# Substitutions in a minibinder against flavodoxin

The target was flavodoxin from Chloroflexota.

Target sequence: MTAKIGIFFGSSTGCTERVANMIKNEIEATGLATCDVMVISAANAKLFSNYDFLMFGASTWNIGELQDDWGLTLPQLTSEGLKGKKVALFGCGDQFGYSNSFADAIGIIGDRITELGAETVGWIVPDSSYQFEFSRASFEGVLMGLPIDEDNQAALTPQRVVNWVHWVLEEFGLAPAVSAS

Starting binder sequence: MRRSRAADRDKRRERYLADGSYDPEIEAGREPQLKPFVRRALRQGPSGEAAELLERIAAEYLN

Predicted structure:
């Protein structure tokens, strides 16, 4: 049985949608899972239970506000399809233009779905290319998901996506982890 | 690097708490998610600043 991954995104400018499709292509190139990519909505949230794993993509708008699709949908989510589900978060933002609210949407959505019983995976240790001042997605110096900065660092996006997808597939249990034990 | 990044984050967090954007129960929900991430990340054999950060988190949360 090939695992099914559902990628649900909200995007105003198309950046997070483009990244969602890059993630899908990278996952399917592994042969370890198939991916559907859909816009997030209350109707499409009914499909969460059809997937073994989920990924949520969300751009941060203005000063830490959710993009409209997520802003409308997040209050309507329930534990259905989310309780016990592993969910990895990603999204576009401008870390220099919005340095005090960079990738806030990842933190906002991640916290809400955790309240609904999901397990957030795909956390990262940010490297030195991340130079934002503050994010709601940050906890103890690590991030609850993958921010992508196409405004300032588009050249880094392919490698960020490749590395993160492989990390997430290990967390989903679809790829073998390297273990020291 | 002498500058305390934890203190700077704490000041920015206080600002978010004052404007209603921060909830202590949200931090409590994050701790159970942080622990398995740190354990798994340490097993990958990190080096440099990443290893130092993960070891500090491990000392605080895993021991």
């Amino acid at each position: 049985m090939t695992a099914k991954i559902g990628i649900f995104f909200g995007s105003s400018t198309g950046c997070t949608e483009r990244v969602a499709n890059m993630i899908k292509n990278e996952i399917e190139a592994t042969g370890l899972a198939t991916c559907d990519v859909m816009v997030i909505s209350a109707a499409n949230a009914k499909l969460f239970s059809n997937y073994d794993f989920l990924m949520f993509g969300a751009s941060t708008w203005n000063i830490g506000e959710l993009q409209d699709d997520w802003g409308l949908t997040l209050p309507q989510l329930t534990s259905e399809g989310l309780k016990g589900k592993k969910v990895a978060l990603f999204g576009c933002g401008d870390q220099f233009g919005y340095s005090n609210s960079f990738a806030d949407a990842i933190g906002i959505i991640g916290d809400r779905i955790t309240e609904l019983g999901a397990e957030t995976v795909g956390w990262i240790v940010p490297d030195s290319s991340y130079q934002f001042e503050f994010s709601r997605a940050s906890f103890e110096g690590v991030l609850m998901g993958l921010p992508i900065d196409e405004d300032n660092q588009a050249a880094l996006t392919p490698q960020r996506v490749v590395n993160w997808v492989h990390w997430v597939l290990e967390e989903f249990g679809l790829a073998p982890a390297v273990s020291a034990s | 690097m002498r500058r305390s990044r934890a203190a700077d984050r704490d000041k920015r967090r206080e600002r978010y708490l004052a404007d209603g954007s921060y909830d202590p129960e949200i931090e409590a929900g994050r701790e159970p998610q942080l622990k398995p991430f740190v354990r798994r990340a340490l097993r990958q054999g990190p080096s440099g600043e990443a290893a130092e950060l993960l070891e500090r988190i491990a000392a605080e949360y895993l021991n």

All structures and binding outcomes described here were computed, not measured.

1. Changing binder isoleucine 26 to glycine and glutamate 31 to valine left predicted affinity about the same. Position 26 gave up most of its contact with target Asp111, while Val31 settled against target Phe139, so loss and gain may have cancelled. The starting sequence remained the template, the best design so far.

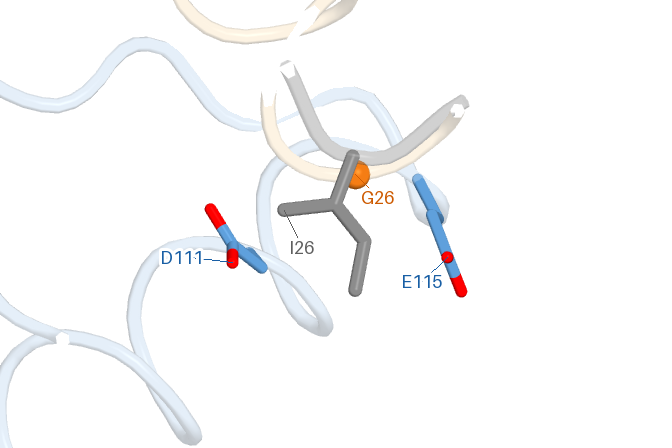
Isoleucine 26 to glycine near target Asp111 and Glu115, with the old side chain gray, the new residue orange and target residues blue. Here and below, any dashes link polar atoms that lie close in one sampled model; the text follows the consensus of the predictions, so the two can differ.

2. With tyrosine 16 to leucine and arginine 40 to alanine, predicted affinity fell sharply. Binder Tyr16 had made no lasting contact, whereas Arg40 had lain against target Trp167, Glu170 and Glu171, forming a salt bridge with Glu170. Losing the arginine was the likelier cause, but the mutant could not be placed reliably on the target.

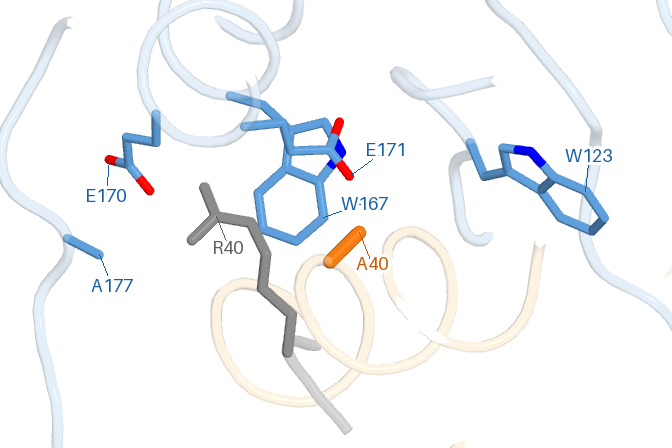
Arginine 40 to alanine, overlaid on the template's pose, near target Trp167, Glu170 and Glu171.

3. Serine 21 to asparagine, paired with glutamate 31 to glycine, gave weaker predicted binding. Before and after, these positions only grazed target Arg136 and Phe139, so the contacts offered no explanation. Flexible glycine may have destabilized the binder's second helix.

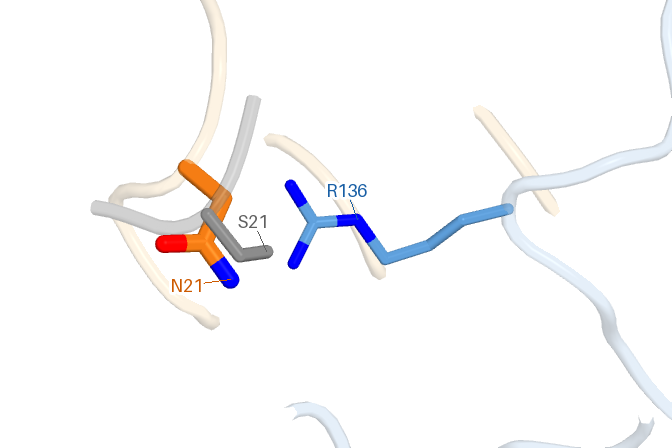
Serine 21 to asparagine beside target Arg136.

4. The single substitution of leucine 34 to phenylalanine decreased predicted affinity. The ring kept leucine's contacts with target Trp123, Phe139 and Glu140 and also reached Val142, but binder Gln33 lost a hydrogen bond to target Thr120. The extra bulk may have disturbed the seating of the second helix.

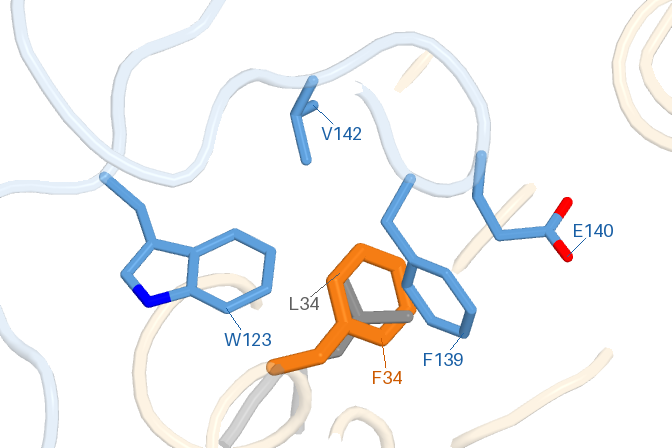
Leucine 34 to phenylalanine among target Trp123, Phe139, Glu140 and Val142.

5. Arginine 40 to lysine and isoleucine 57 to leucine together made little difference to predicted binding. Binder Lys40 preserved the salt bridge to target Glu170, and Leu57, in the third helix, still rested on target Glu140. Both substitutions conserved the original chemistry, and neither was retained.

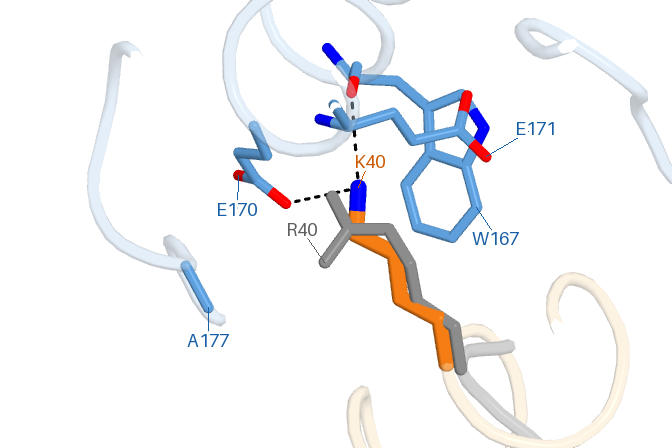
Arginine 40 to lysine near target Trp167, Glu170 and Glu171.

6. After lysine 11 to arginine and glutamine 44 to alanine, predicted affinity held steady. Neither residue at position 11 engaged the target consistently. Alanine removed the contact between binder Gln44 and target Trp167, which therefore seemed dispensable. The template stayed as it was.

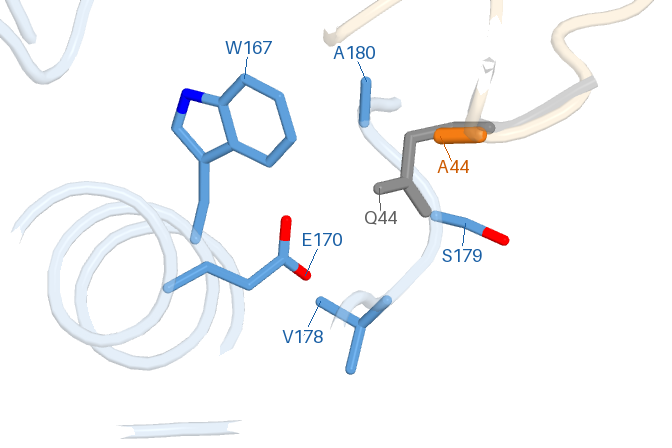
Glutamine 44 to alanine near target Trp167 and Glu170.

7. Combining arginine 30 to tryptophan with leucine 34 to phenylalanine made predicted binding much weaker. Binder Arg30 had formed a salt bridge with target Asp111 and hydrogen bonds to the backbone of target Arg136 and Ser138. Tryptophan hydrogen-bonded to Asp111 but supplied neither the charge nor the backbone links. Since Phe34 alone had cost less, losing this network probably deepened the decline.

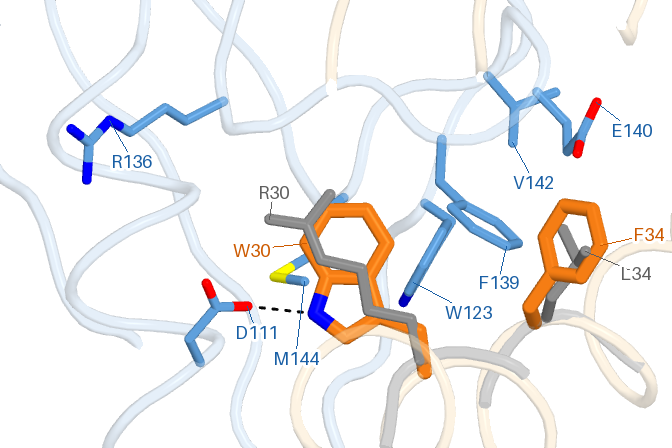
Arginine 30 to tryptophan and leucine 34 to phenylalanine among target Asp111, Trp123, Arg136 and Phe139.

8. A mutant carrying arginine 9 to histidine and serine 21 to glutamine roughly matched the template in predicted affinity. Where contact had been marginal, binder His9 now leaned on target Glu140 and Gln21 hydrogen-bonded to target Arg136. These added contacts brought no evident benefit, and the mutant was set aside.

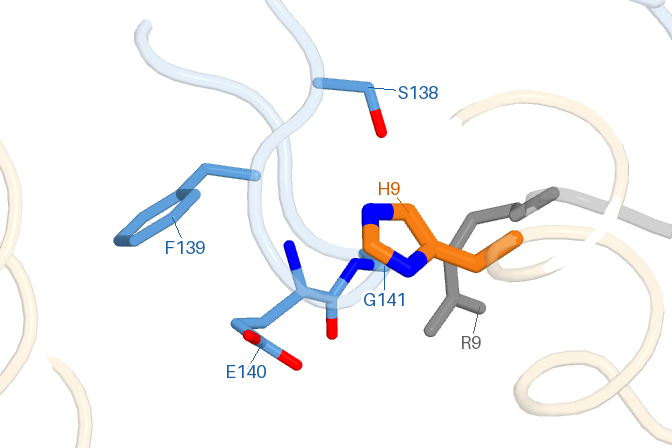
Arginine 9 to histidine near target Phe139 and Glu140, with the old binder overlaid on the new pose.

9. With arginine 5 to proline and proline 32 to aspartate, predicted affinity rose. Unlike arginine, binder Pro5 rested against target Glu140, while position 32 remained out of contact. Binder Asp8 gained a hydrogen bond to target Ser138 and a contact with Phe139, although binder Arg12 left target Phe134. Proline is often tolerated at the start of a helix but disruptive within one, so either substitution may have helped the fold. Both entered the template.

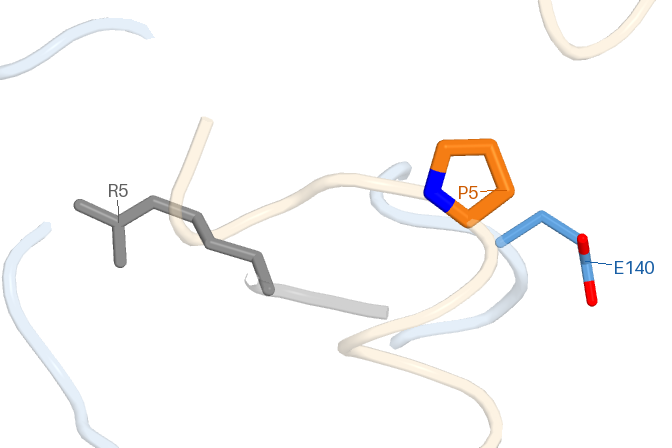
Arginine 5 to proline beside target Glu140, with the old binder overlaid on the new pose.

10. Changing phenylalanine 37 to glutamate caused a large decrease in predicted affinity. The ring had extended from the second helix into a hydrophobic patch of target Trp123, Ile124, Val125, Val142 and Trp167. No reliable bound arrangement emerged for the mutant, plausibly because a carboxylate is costly to bury there.

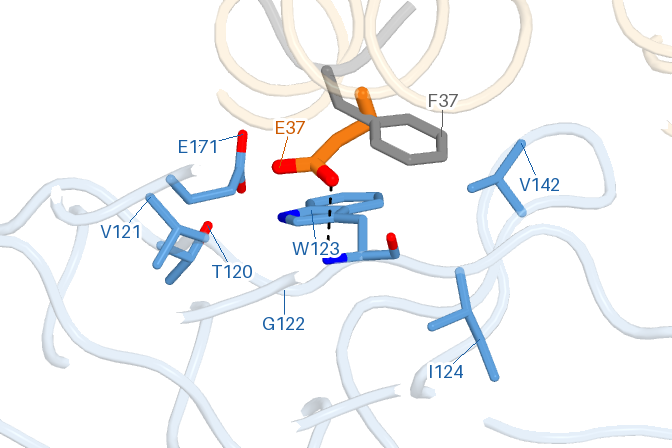
Phenylalanine 37 to glutamate near target Trp123, Ile124, Val142 and Glu171.

11. Tyrosine 16 to leucine, this time alone, gave stronger predicted binding and was carried into the template. Tyrosine had by now come to lie against target Phe134 and Arg136, whereas leucine only brushed Arg136. Binder Asp8 gained hydrogen bonds to the target backbone at Phe139 and Gly141, and binder Arg12 traded a salt bridge with target Glu140 for a bond to the Arg136 backbone. The smaller side chain may have let the first helix sit better. The result also pointed to Ala40 as the liability in mutant 2, though the templates differed.

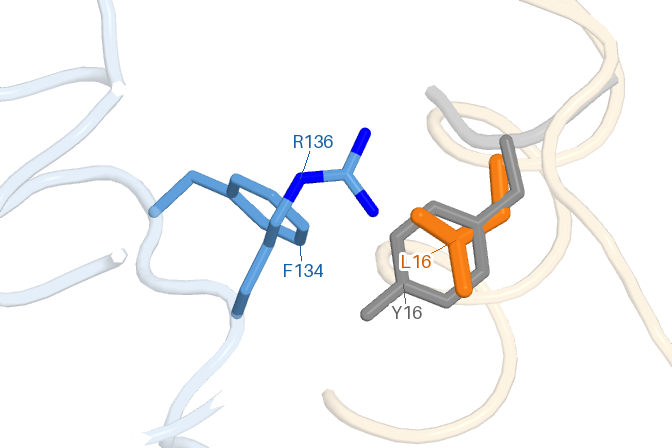
Tyrosine 16 to leucine beside target Phe134 and Arg136.

12. When glycine 29 to threonine accompanied phenylalanine 37 to glutamine, predicted affinity fell. Position 29 still scarcely reached target Thr114. Binder Gln37 touched target Trp123 and hydrogen-bonded to Glu171, but left the rest of the hydrophobic patch. As with glutamate, a polar side chain seemed a poor replacement for the ring.

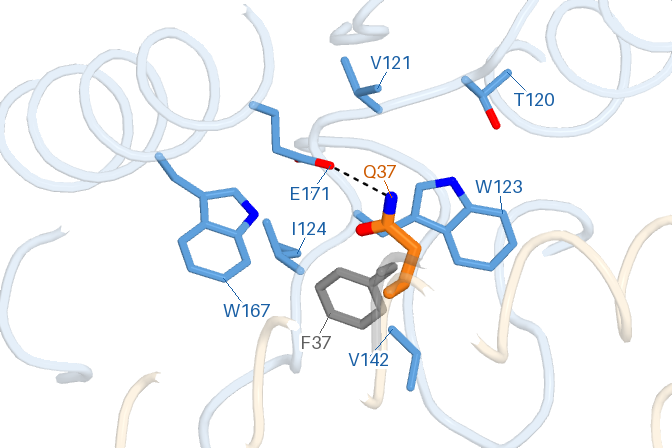
Phenylalanine 37 to glutamine near target Trp123, Val142, Trp167 and Glu171.

13. Glycine 29 to proline weakened predicted binding. Neither residue did more than graze target Thr114, but binder Asp8 and Gln33 lost hydrogen bonds to the target backbone at Phe139 and Ala118, respectively. Proline may have distorted the second helix and shifted the binder.

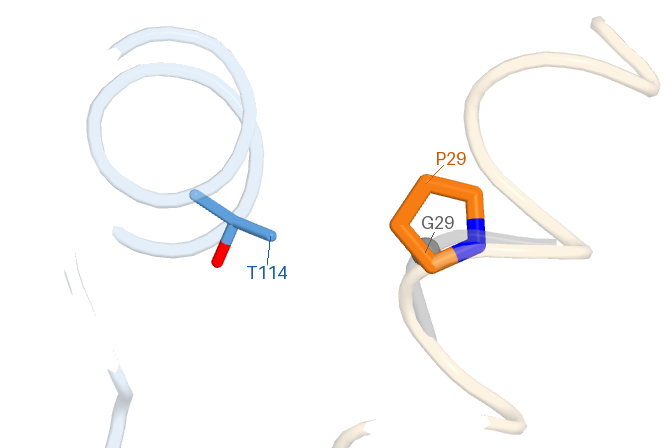
Glycine 29 to proline beside target Thr114.

14. For aspartate 8 to asparagine with arginine 40 to asparagine, predicted affinity decreased. Binder Asn8 stayed against the target loop but lost aspartate's hydrogen bonds to Ser138 and the backbone of Phe139 through Gly141. Binder Asn40 lacked the salt bridges that arginine made in this template with target Glu119 and Glu171. Either loss could have been responsible.

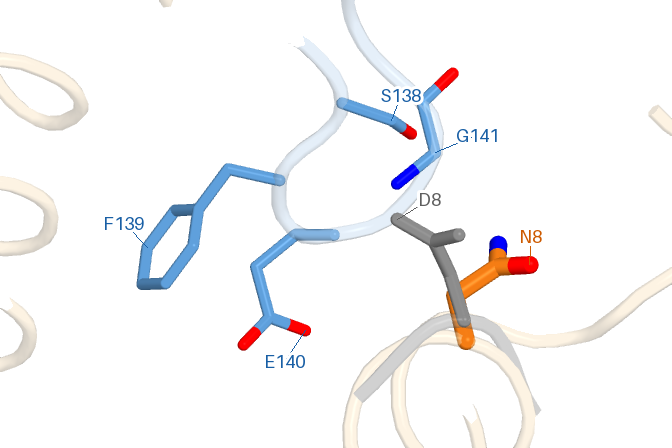
Aspartate 8 to asparagine beside target Ser138, Phe139, Glu140 and Gly141.

15. Alanine 50 to phenylalanine and tyrosine 61 to methionine, both in the third helix, gave far weaker predicted binding. Binder Phe50 made fuller contact with target Val125, but Met61 lost tyrosine's hydrogen bond and packing with target Glu140. That loss, crowding by the new ring, or both may explain the drop.

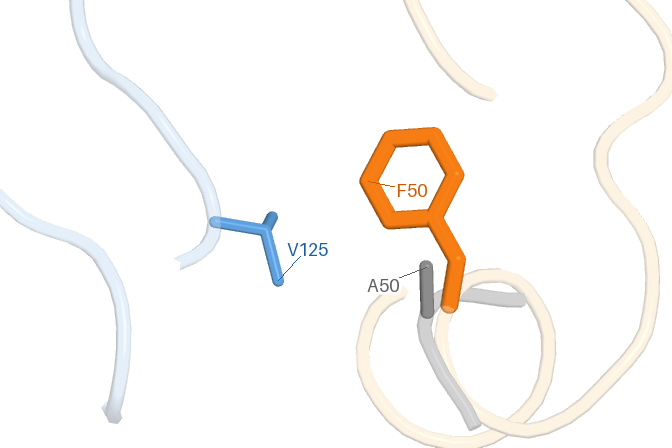
Alanine 50 to phenylalanine beside target Val125.

16. With arginine 2 to histidine and leucine 53 to tyrosine, predicted affinity fell. Binder His2 gave up arginine's hydrogen bond to the backbone of target Pro126. Binder Tyr53 kept leucine's contact with target Gly141 and added Val125 and Glu140, but binder Asp8, Arg30 and Gln33 lost bonds to the target backbone. The local gains apparently failed to offset these losses.

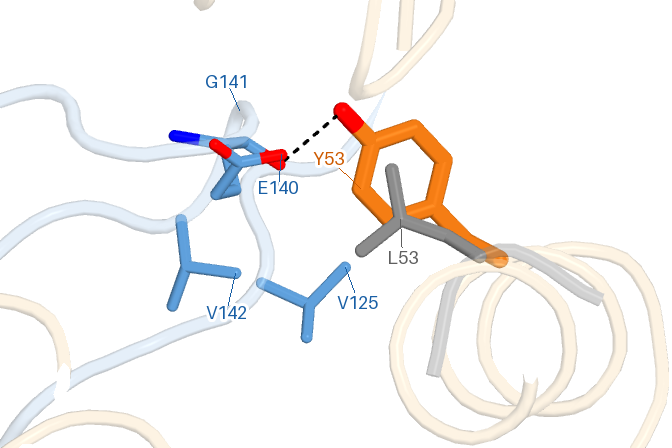
Leucine 53 to tyrosine among target Val125, Glu140, Gly141 and Val142.

17. Glutamine 44 to glutamate left predicted binding essentially unchanged and was not retained. The side chain stayed against target Trp167, while a hydrogen bond to target Glu170 gave way to a close approach of like charges. As in mutant 6, this position appeared tolerant.

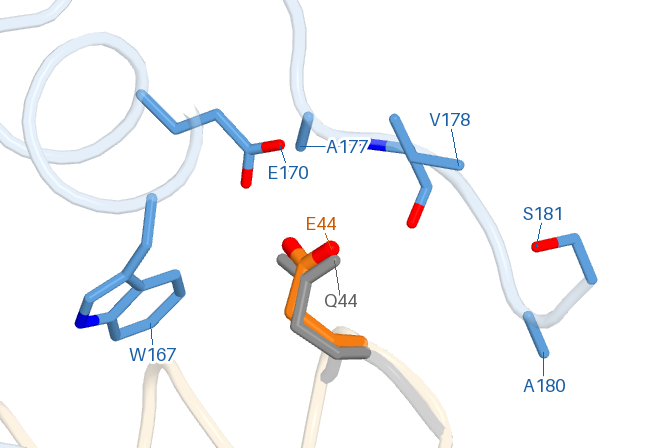
Glutamine 44 to glutamate near target Trp167 and Glu170.

The best design was mutant 11, which carried arginine 5 to proline, tyrosine 16 to leucine and proline 32 to aspartate. Its predicted binding was far stronger than that of the starting binder, and its interface was modelled with confidence.

Final binder sequence: MRRSPAADRDKRRERLLADGSYDPEIEAGREDQLKPFVRRALRQGPSGEAAELLERIAAEYLN

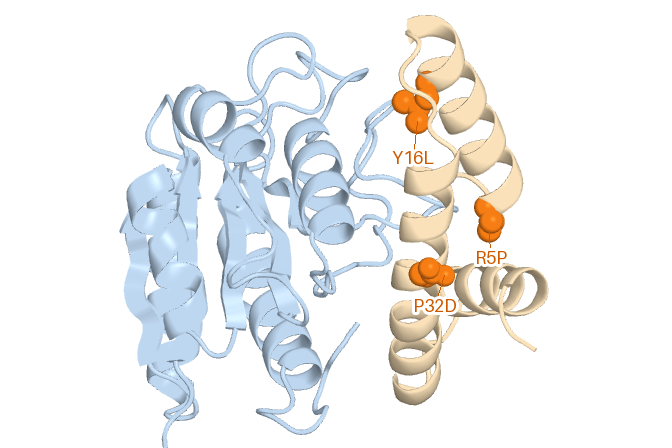
The final complex, with the target pale blue, the binder pale orange and side chains that differ from the start as orange spheres.

The predictions favored a hydrophobic center on the binder's second helix: Phe37 on the target patch around Trp123, Val142 and Trp167, with leucine preferred over phenylalanine at position 34. Around it they favored positive charges facing acidic target residues, with Arg30 at target Asp111 and arginine or lysine at position 40 near target Glu170 and Glu171. The target loop from Arg136 to Gly141 was held by hydrogen bonds from binder Asp8, Arg30 and Tyr61. Support for these charged and polar positions came from paired substitutions and was therefore less direct.

The predictions also preferred leucine over tyrosine at binder position 16, and Pro5 together with Asp32, while position 44 tolerated change. They disfavored polar residues at position 37, proline at position 29, and mutants whose bulkier side chains added contacts while existing hydrogen bonds were lost.